The target is a putative peptidase from a viral metagenome, possibly a single domain of it: MSLKREEFACKGKDCCGGQVILDSIFFAMLSRARVMADVPFVINSGYRCPKHNFKEGSTSLNHVSGRAADIKAEDNYTRGRILFGLYRTGFTRVGISKEKGFIHCDTMDEMESCWLY

The starting binder is an antibody Fv: VH: DVQLQESGPSLVKPSQTLSLTCSVTGDSVALNLWSWIRKFPGNRLEYMGYVNLGGGTYYNPSLKSRISITRDTSKNQYYLDLNSVTTEDTATYYCANDFEGYWGQGTLVTVSA VL: DIVLTQSPATLSVTPGNSVSLSCRASQSVVKNLHWYQQKSHESPRLLIKATSTRMSGIPSRFSGSGSGTDFTLSINSVETEDFGMYFCQQESIFSITFGGGTKLEIK

Folding the sequences together gives this model.
Amino acid sequence: MSLKREEFACKGKDCCGGQVILDSIFFAMLSRARVMADVPFVINSGYRCPKHNFKEGSTSLNHVSGRAADIKAEDNYTRGRILFGLYRTGFTRVGISKEKGFIHCDTMDEMESCWLY
Amino acid sequence: DVQLQESGPSLVKPSQTLSLTCSVTGDSVALNLWSWIRKFPGNRLEYMGYVNLGGGTYYNPSLKSRISITRDTSKNQYYLDLNSVTTEDTATYYCANDFEGYWGQGTLVTVSA
Amino acid sequence: DIVLTQSPATLSVTPGNSVSLSCRASQSVVKNLHWYQQKSHESPRLLIKATSTRMSGIPSRFSGSGSGTDFTLSINSVETEDFGMYFCQQESIFSITFGGGTKLEIK
């Protein structure tokens, strides 16, 4: 199933009304990564408007830029497939939360990294 | 309709650099993953490497010190440079988006004195 | 290095019969194993990706199975257009390699 831009809409209540700001290269990379991974990409969080990002307690602007997403990853197989697709398409910044069951990826202009939450 | 076309020399001398161009029409080089693959005499295939959407590269470890794959998104082209060739580099060279099944026709490059 | 060993090297078959082509990996590639066909004077054609996902336009007589280190391409009721070379390919995060190939020829 191909990814659609509306899946990345801000999920905040009483903020921007579901606005989508999504960098075109980021979206292309993630869309290709999903095809290569051959598992569903459930977008837990994509774009966050500044109001919603603040309410979430985030000090990072990753999701505000439209260059980040958190992808549901609740088992080892799905996690492995998502990581395979992400790295193959050129993502160099990936965060993994086993406890909360997601993988974060972004195309921010920062040092390549893989981190654990 | 996506088309890939290899271009470059058909004969290269030992110790020189083999340089090939892949021209892409029907898709944007910036928005996909693009590879070089070669077929040796005797029907053996070797995956040489790719350049991906983020501009990152993969190179076959056996070629890593000699290979460079680059792209020019404004010309919608990507390139292979293979340094210090020997007669063992004689092969048919393909450009491809092999994941989506698009291949060039291939170009035979002979390395000979 | 992940080495893919294809067997048999040559397989002679009468059209209408079914065949199985083997690809064994020197270490697990989970399901990251693809199958290509290459006929004389043609570019390779991707038949099956990720072990068992048949590409669009590939006849249903082609199927793939396996996991880990042992993989099979099956062709039910071989047709005359199926003769040629078949390659398996693995793609891990660290490397991409092809097997040595199996030649499918008319008996």

The site is mostly helical, with I25, A28, M29, R32, V35, M36, G80, R81, F84, Y87, R88 and T89, while loops supply R67, G90, T107, D109 and E110. Binder residues carry the prefix VH or VL and are numbered sequentially along each chain; unprefixed residues are the target's. All structures and binding outcomes here are computer predictions, not assay measurements. Each mutant is built from and compared with the template, the best design so far.

What happens with VH N32P, in CDR-H1, where the asparagine hydrogen-bonds to R32? The mutation is expected to reduce affinity sharply, and the model cannot place the mutant with confidence. Proline lacks a polar side chain and restricts the backbone, so it may distort the loop.

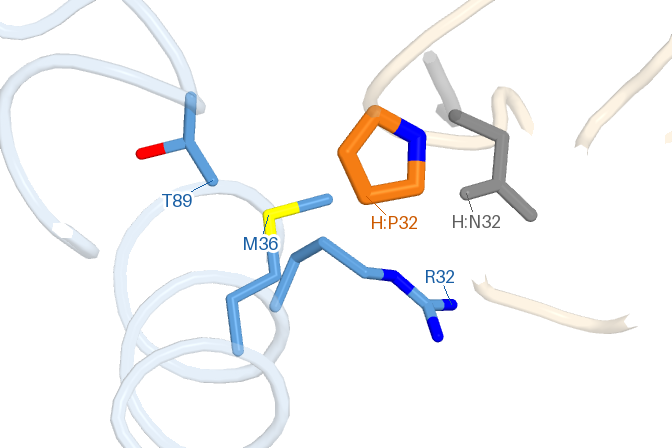
VH N32P overlaid on the template's pose near R32, M36 and T89, with the old side chain gray, the new one orange and target residues blue. Only one of the repeated predictions is pictured each time, with dashes for its possible hydrogen bonds; some don't hold up in repeat predictions, and the text doesn't count them.

How do VH N52G and VL I96V fare together? In CDR-H2, the asparagine lies against R88 and T89 and hydrogen-bonds to the R88 backbone; in CDR-L3, the isoleucine only grazes R88. A large drop in affinity is expected, and no reliable pose emerges. Both mutations remove side-chain atoms near R88, but this mutant cannot separate their effects.

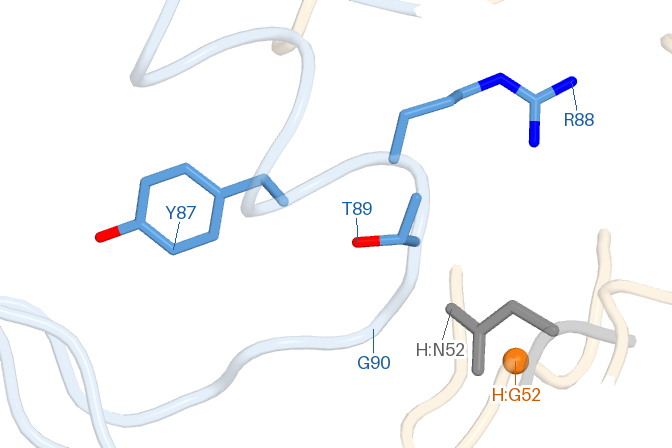
VH N52G beside Y87, R88, T89 and G90.

What does VL E91R do to CDR-L3, whose glutamate rests on F84 and R88 and forms a salt bridge with the latter? It is expected to reduce affinity greatly, leaving the binding mode uncertain. The likely reason is that attraction to R88 becomes repulsion between two arginines.

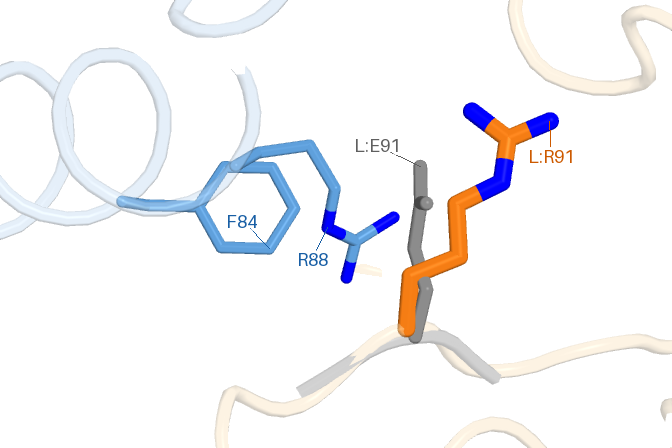
VL E91R overlaid on the template's pose, with F84 and R88.

What about VH N52Y with VL K49V? The first replaces the asparagine against R88 and T89, the second a framework lysine that just brushes V35. Predicted affinity falls steeply, and no dependable pose is found. Tyrosine may be too bulky here, although the framework mutation could share the blame.

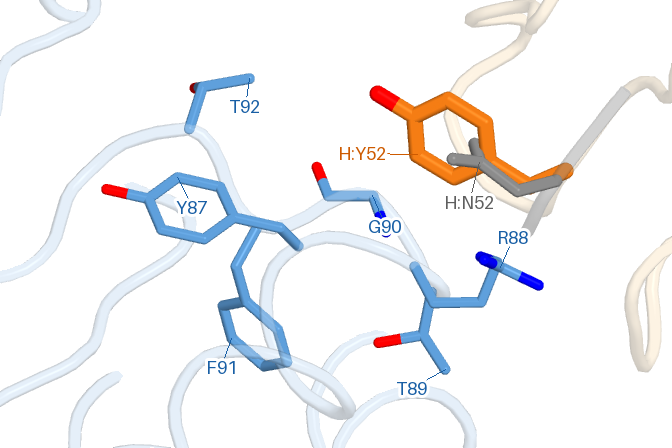
VH N52Y overlaid on the template's pose, with Y87 through T92.

What is the effect of VL V30I, at a CDR-L1 valine that scarcely reaches Y77? Affinity is expected to stay about the same. The isoleucine makes no lasting target contact, suggesting that an extra carbon matters little at this edge.

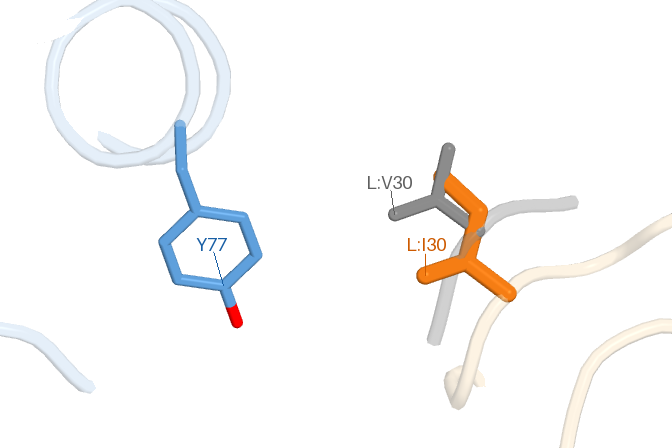
VL V30I near Y77.

How does VH N32Y, replacing the asparagine hydrogen-bonded to R32, compare with the template? No real change in affinity is expected. The tyrosine lies against R32, while VH L53 loses contact with T89. Aromatic rings pair well with arginine, so packing may compensate for the hydrogen bond.

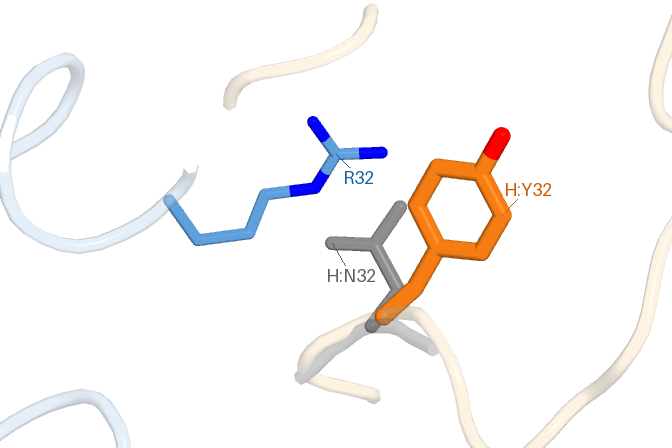
VH N32Y beside R32.

What does VH N52G do alone, removing the side chain that meets R88 and T89? It is expected to reduce affinity severely, with no trustworthy pose. This mutation therefore suffices for a loss like that of the earlier pair. Glycine probably leaves a gap and loosens CDR-H2.

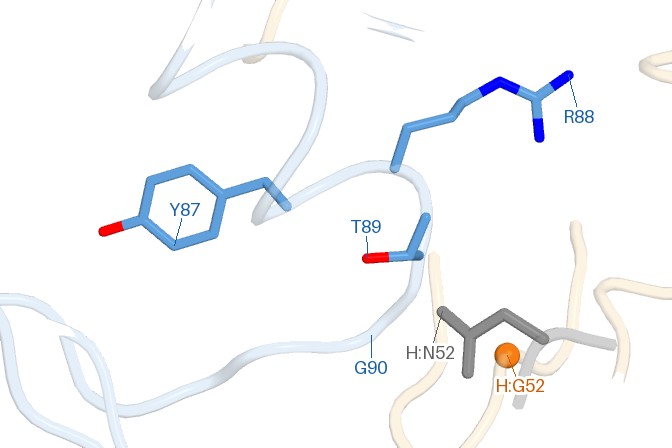
VH N52G with Y87, R88, T89 and G90.

What follows from VH G54N, where the CDR-H2 glycine shares a backbone hydrogen bond with T89? The prediction is much lower affinity and an unresolved pose. Asparagine may disturb that backbone arrangement without supplying useful contacts of its own.

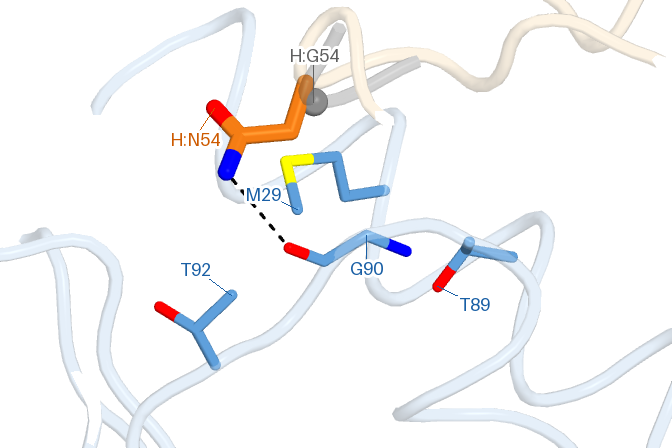
VH G54N near M29, T89, G90 and T92.

How does VH F99N affect CDR-H3, whose phenylalanine covers V35 and M36? Expected affinity is essentially unchanged. The asparagine keeps the M36 contact and gives up V35, so a large hydrophobic ring seems dispensable here.

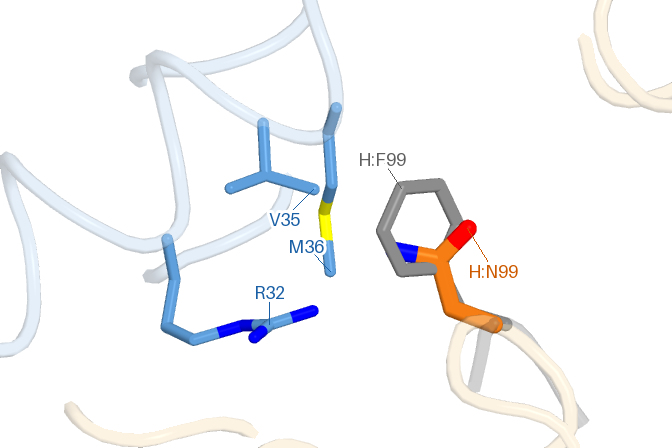
VH F99N with R32, V35 and M36.

And VH F99Y, which adds a hydroxyl to that ring on V35 and M36? This too is expected to leave affinity about level. The tyrosine contacts only M36, and VL E91 stops packing against R88. The position appears tolerant of both size and polarity.

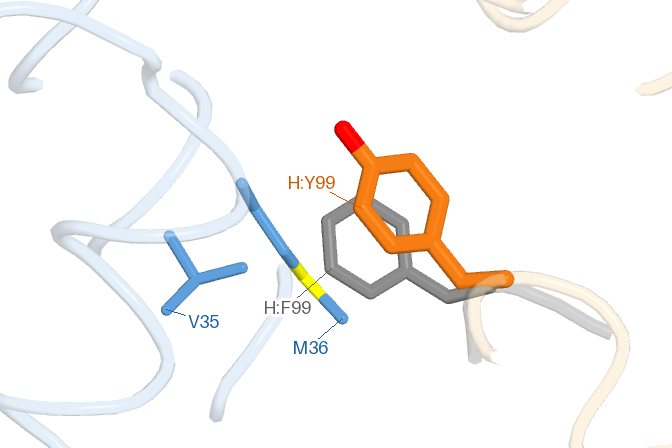
VH F99Y beside V35 and M36.

What comes of VH L33V, shortening a CDR-H1 leucine that touches M36 and R88? It is expected to enhance affinity, and the mutant becomes the template. Valine keeps only M36, and VL V30 settles against Y77. Meanwhile R88 loses its hydrogen bonds with VH Y50 and the VL S92 backbone, and its packing with VL E91. The contacts do not readily explain the gain; perhaps the smaller side chain eases crowding.

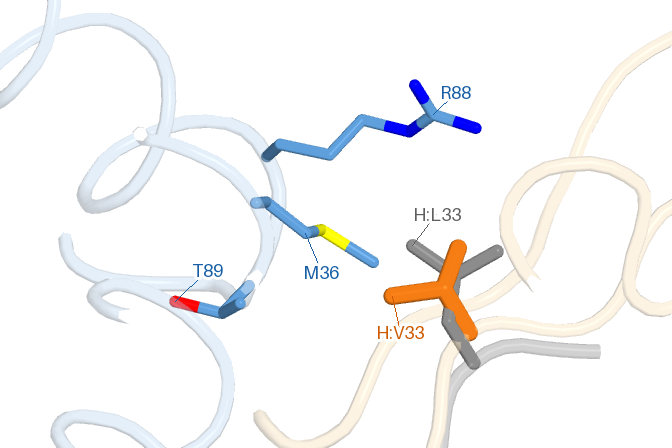
VH L33V with M36, R88 and T89.

What happens when VH G54R joins VL K31F? The glycine makes the backbone hydrogen bond to T89, and the CDR-L1 lysine hardly reaches Y77. The pair is expected to enhance affinity, and both mutations enter the template. VH R54 lies on M29, though near the like charge of R67. VL F31 packs against F84 and hydrogen-bonds to R81 through its backbone. VH N52 gains G90 but loses its bond to the R88 backbone, CDR-H2 gives up backbone bonding to T89, and VL V30 leaves Y77. New nonpolar packing may outweigh these losses, but neither mutation can be credited alone.

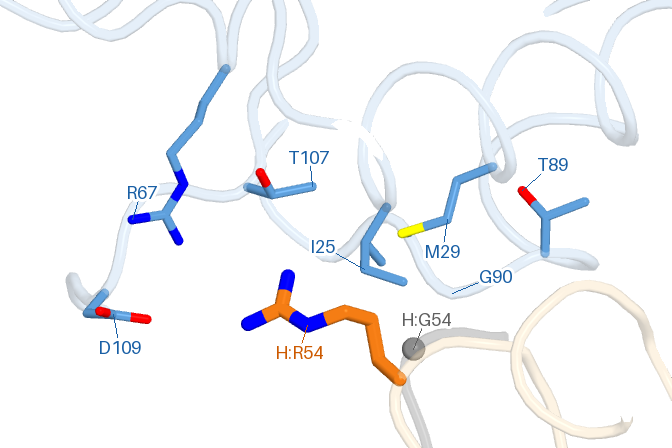
VH G54R among I25, M29, R67, T89, G90, T107 and D109.

How does VH N52T fare, now that the asparagine sits against T89 and G90? Enhanced affinity is expected, and the threonine is carried forward. It keeps both contacts, while VH R54 gains packing on I25 and T107 and a hydrogen bond to the T107 backbone. VH L53 leaves T89. A compact, branched side chain may fill this space and position the loop better than glycine, tyrosine or asparagine.

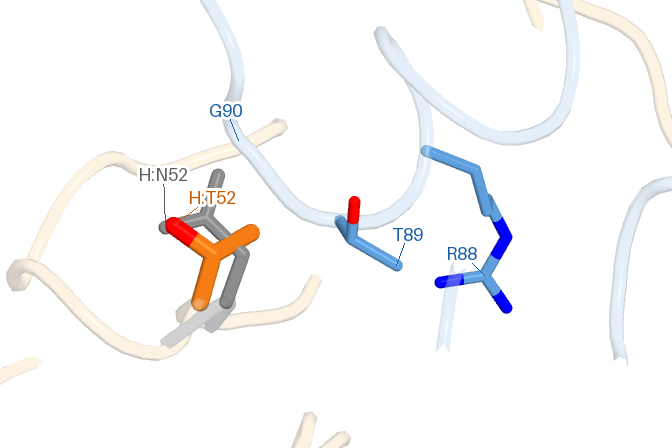
VH N52T with R88, T89 and G90.

What does VH G56R do at a CDR-H2 glycine with no stable target contact? Expected affinity hardly moves, so the template stands. The arginine touches G90 and T92 and forms a salt bridge with E112, and VH V33 reaches T89. However, VH R54 loses its hydrogen bond to T107, so gains and losses may cancel.

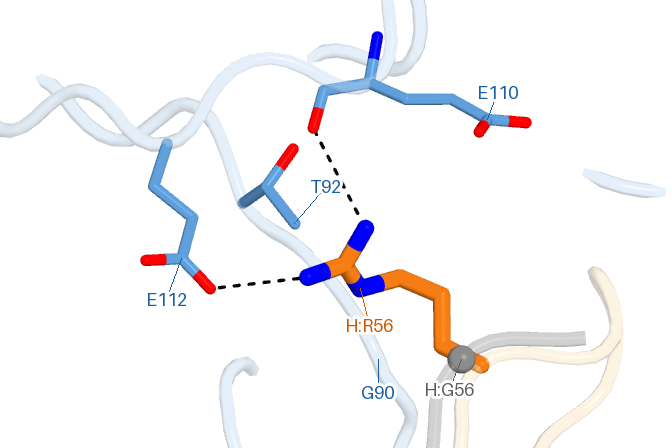
VH G56R near G90, T92, E110 and E112.

What about VH R54K together with VL F31R? In the template, the arginine packs on I25, M29 and T107, hydrogen-bonds to the T107 backbone and forms a salt bridge with E110, close to R67. The phenylalanine engages F84 and, through its backbone, R81. The pair is expected to reduce affinity substantially. VH K54 retains only the M29 and T107 packing, and VL R31 merely skims Y77. New contacts from VH V33 to T89 and from VH L53 to R32 and T89 do not compensate. Lysine's narrower bonding range and the missing aromatic ring could each contribute.

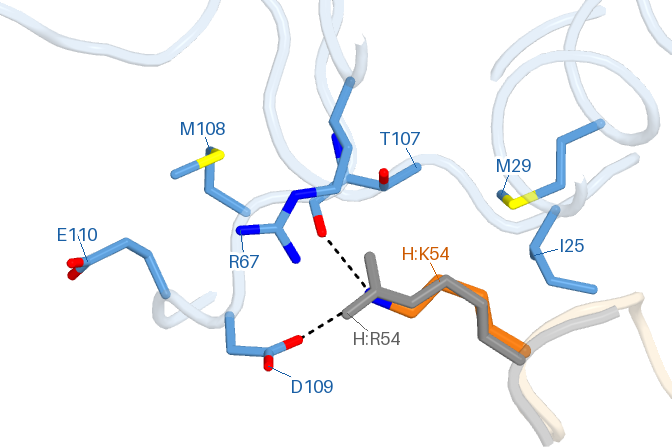
VH R54K among I25, M29, R67 and T107 through E110.

How does VL E91W behave, replacing the glutamate that touches F84 and pairs with R88? A large reduction in affinity is expected. Tryptophan packs on M36 and F84, VH V33 reaches T89, and R88 regains hydrogen bonds with VH Y50 and VL S92. Yet R88 loses salt bridges with both VL E91 and VH D98, and VH R54 loses I25 and its bond to T107. Taken with VL E91R, this suggests that R88 needs a negative partner here.

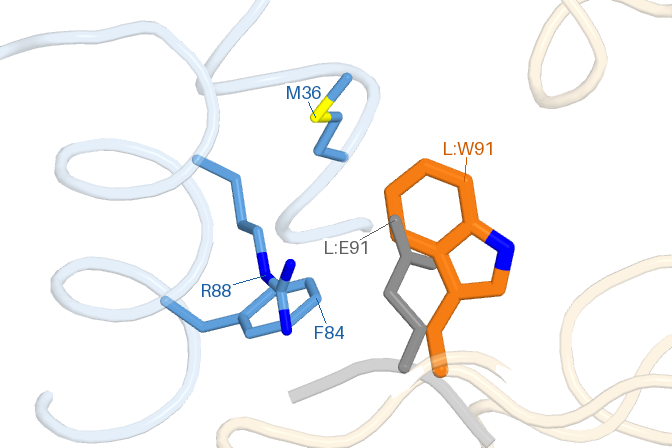
VL E91W with M36, F84 and R88.

What results from VL I93V, trimming a CDR-L3 isoleucine that lies on F84 and Y87? Predicted affinity is much as before, and the template is kept. Valine preserves both contacts, while VH V33 gains T89 and VH R54 loses I25. Either branched side chain seems adequate against these rings.

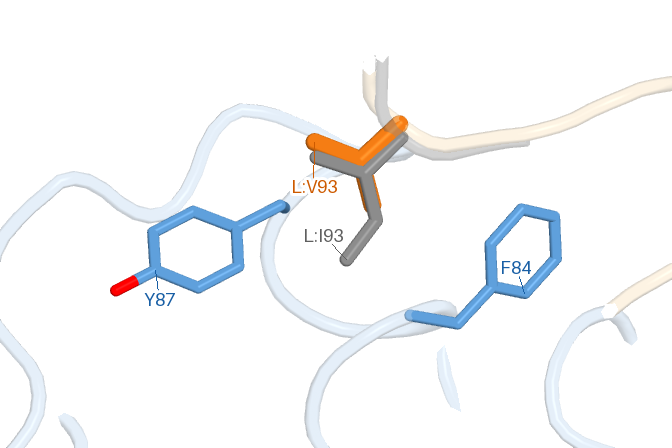
VL I93V beside F84 and Y87.

The best design overall carries VH L33V, VH N52T, VH G54R and VL K31F. Its interface is modelled with confidence, and its expected affinity is far above that of the starting binder. Its sequences are: VH: DVQLQESGPSLVKPSQTLSLTCSVTGDSVALNVWSWIRKFPGNRLEYMGYVTLRGGTYYNPSLKSRISITRDTSKNQYYLDLNSVTTEDTATYYCANDFEGYWGQGTLVTVSA VL: DIVLTQSPATLSVTPGNSVSLSCRASQSVVFNLHWYQQKSHESPRLLIKATSTRMSGIPSRFSGSGSGTDFTLSINSVETEDFGMYFCQQESIFSITFGGGTKLEIK

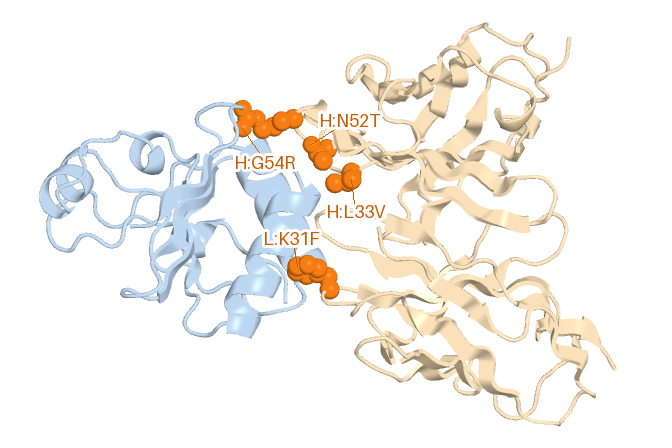
The final complex, with the target pale blue, the binder pale orange and side chains that differ from the start as orange spheres.

The predictions favor a binder that meets the target's arginines with acidic or polar partners and covers the nonpolar surface between them. R88 takes salt bridges from VL E91 and VH D98, with VH Y50 alongside. R32 pairs with VH E100 and VH N32, and R81 hydrogen-bonds to VL N32 and the VL F31 backbone. F84 suits the aromatic VL F31 and, with Y87, a branched residue at VL 93.

On the heavy chain, the predictions prefer a small valine at VH 33 against M36 and a compact threonine at VH 52 against T89 and G90. VH L53 covers A28 and M29, and arginine at VH 54 spans I25, M29, T107 and E110, though its benefit is seen only together with VL F31. VH 99, VH 56 and VL 30 tolerate the substitutions tried.

The predictions argue against arginine or tryptophan at VL 91, proline at VH 32, glycine and probably bulky rings at VH 52, asparagine at VH 54, and the combination of VH K54 with VL R31. Added contacts alone are a poor guide, especially when they come at the cost of the salt bridges to R88.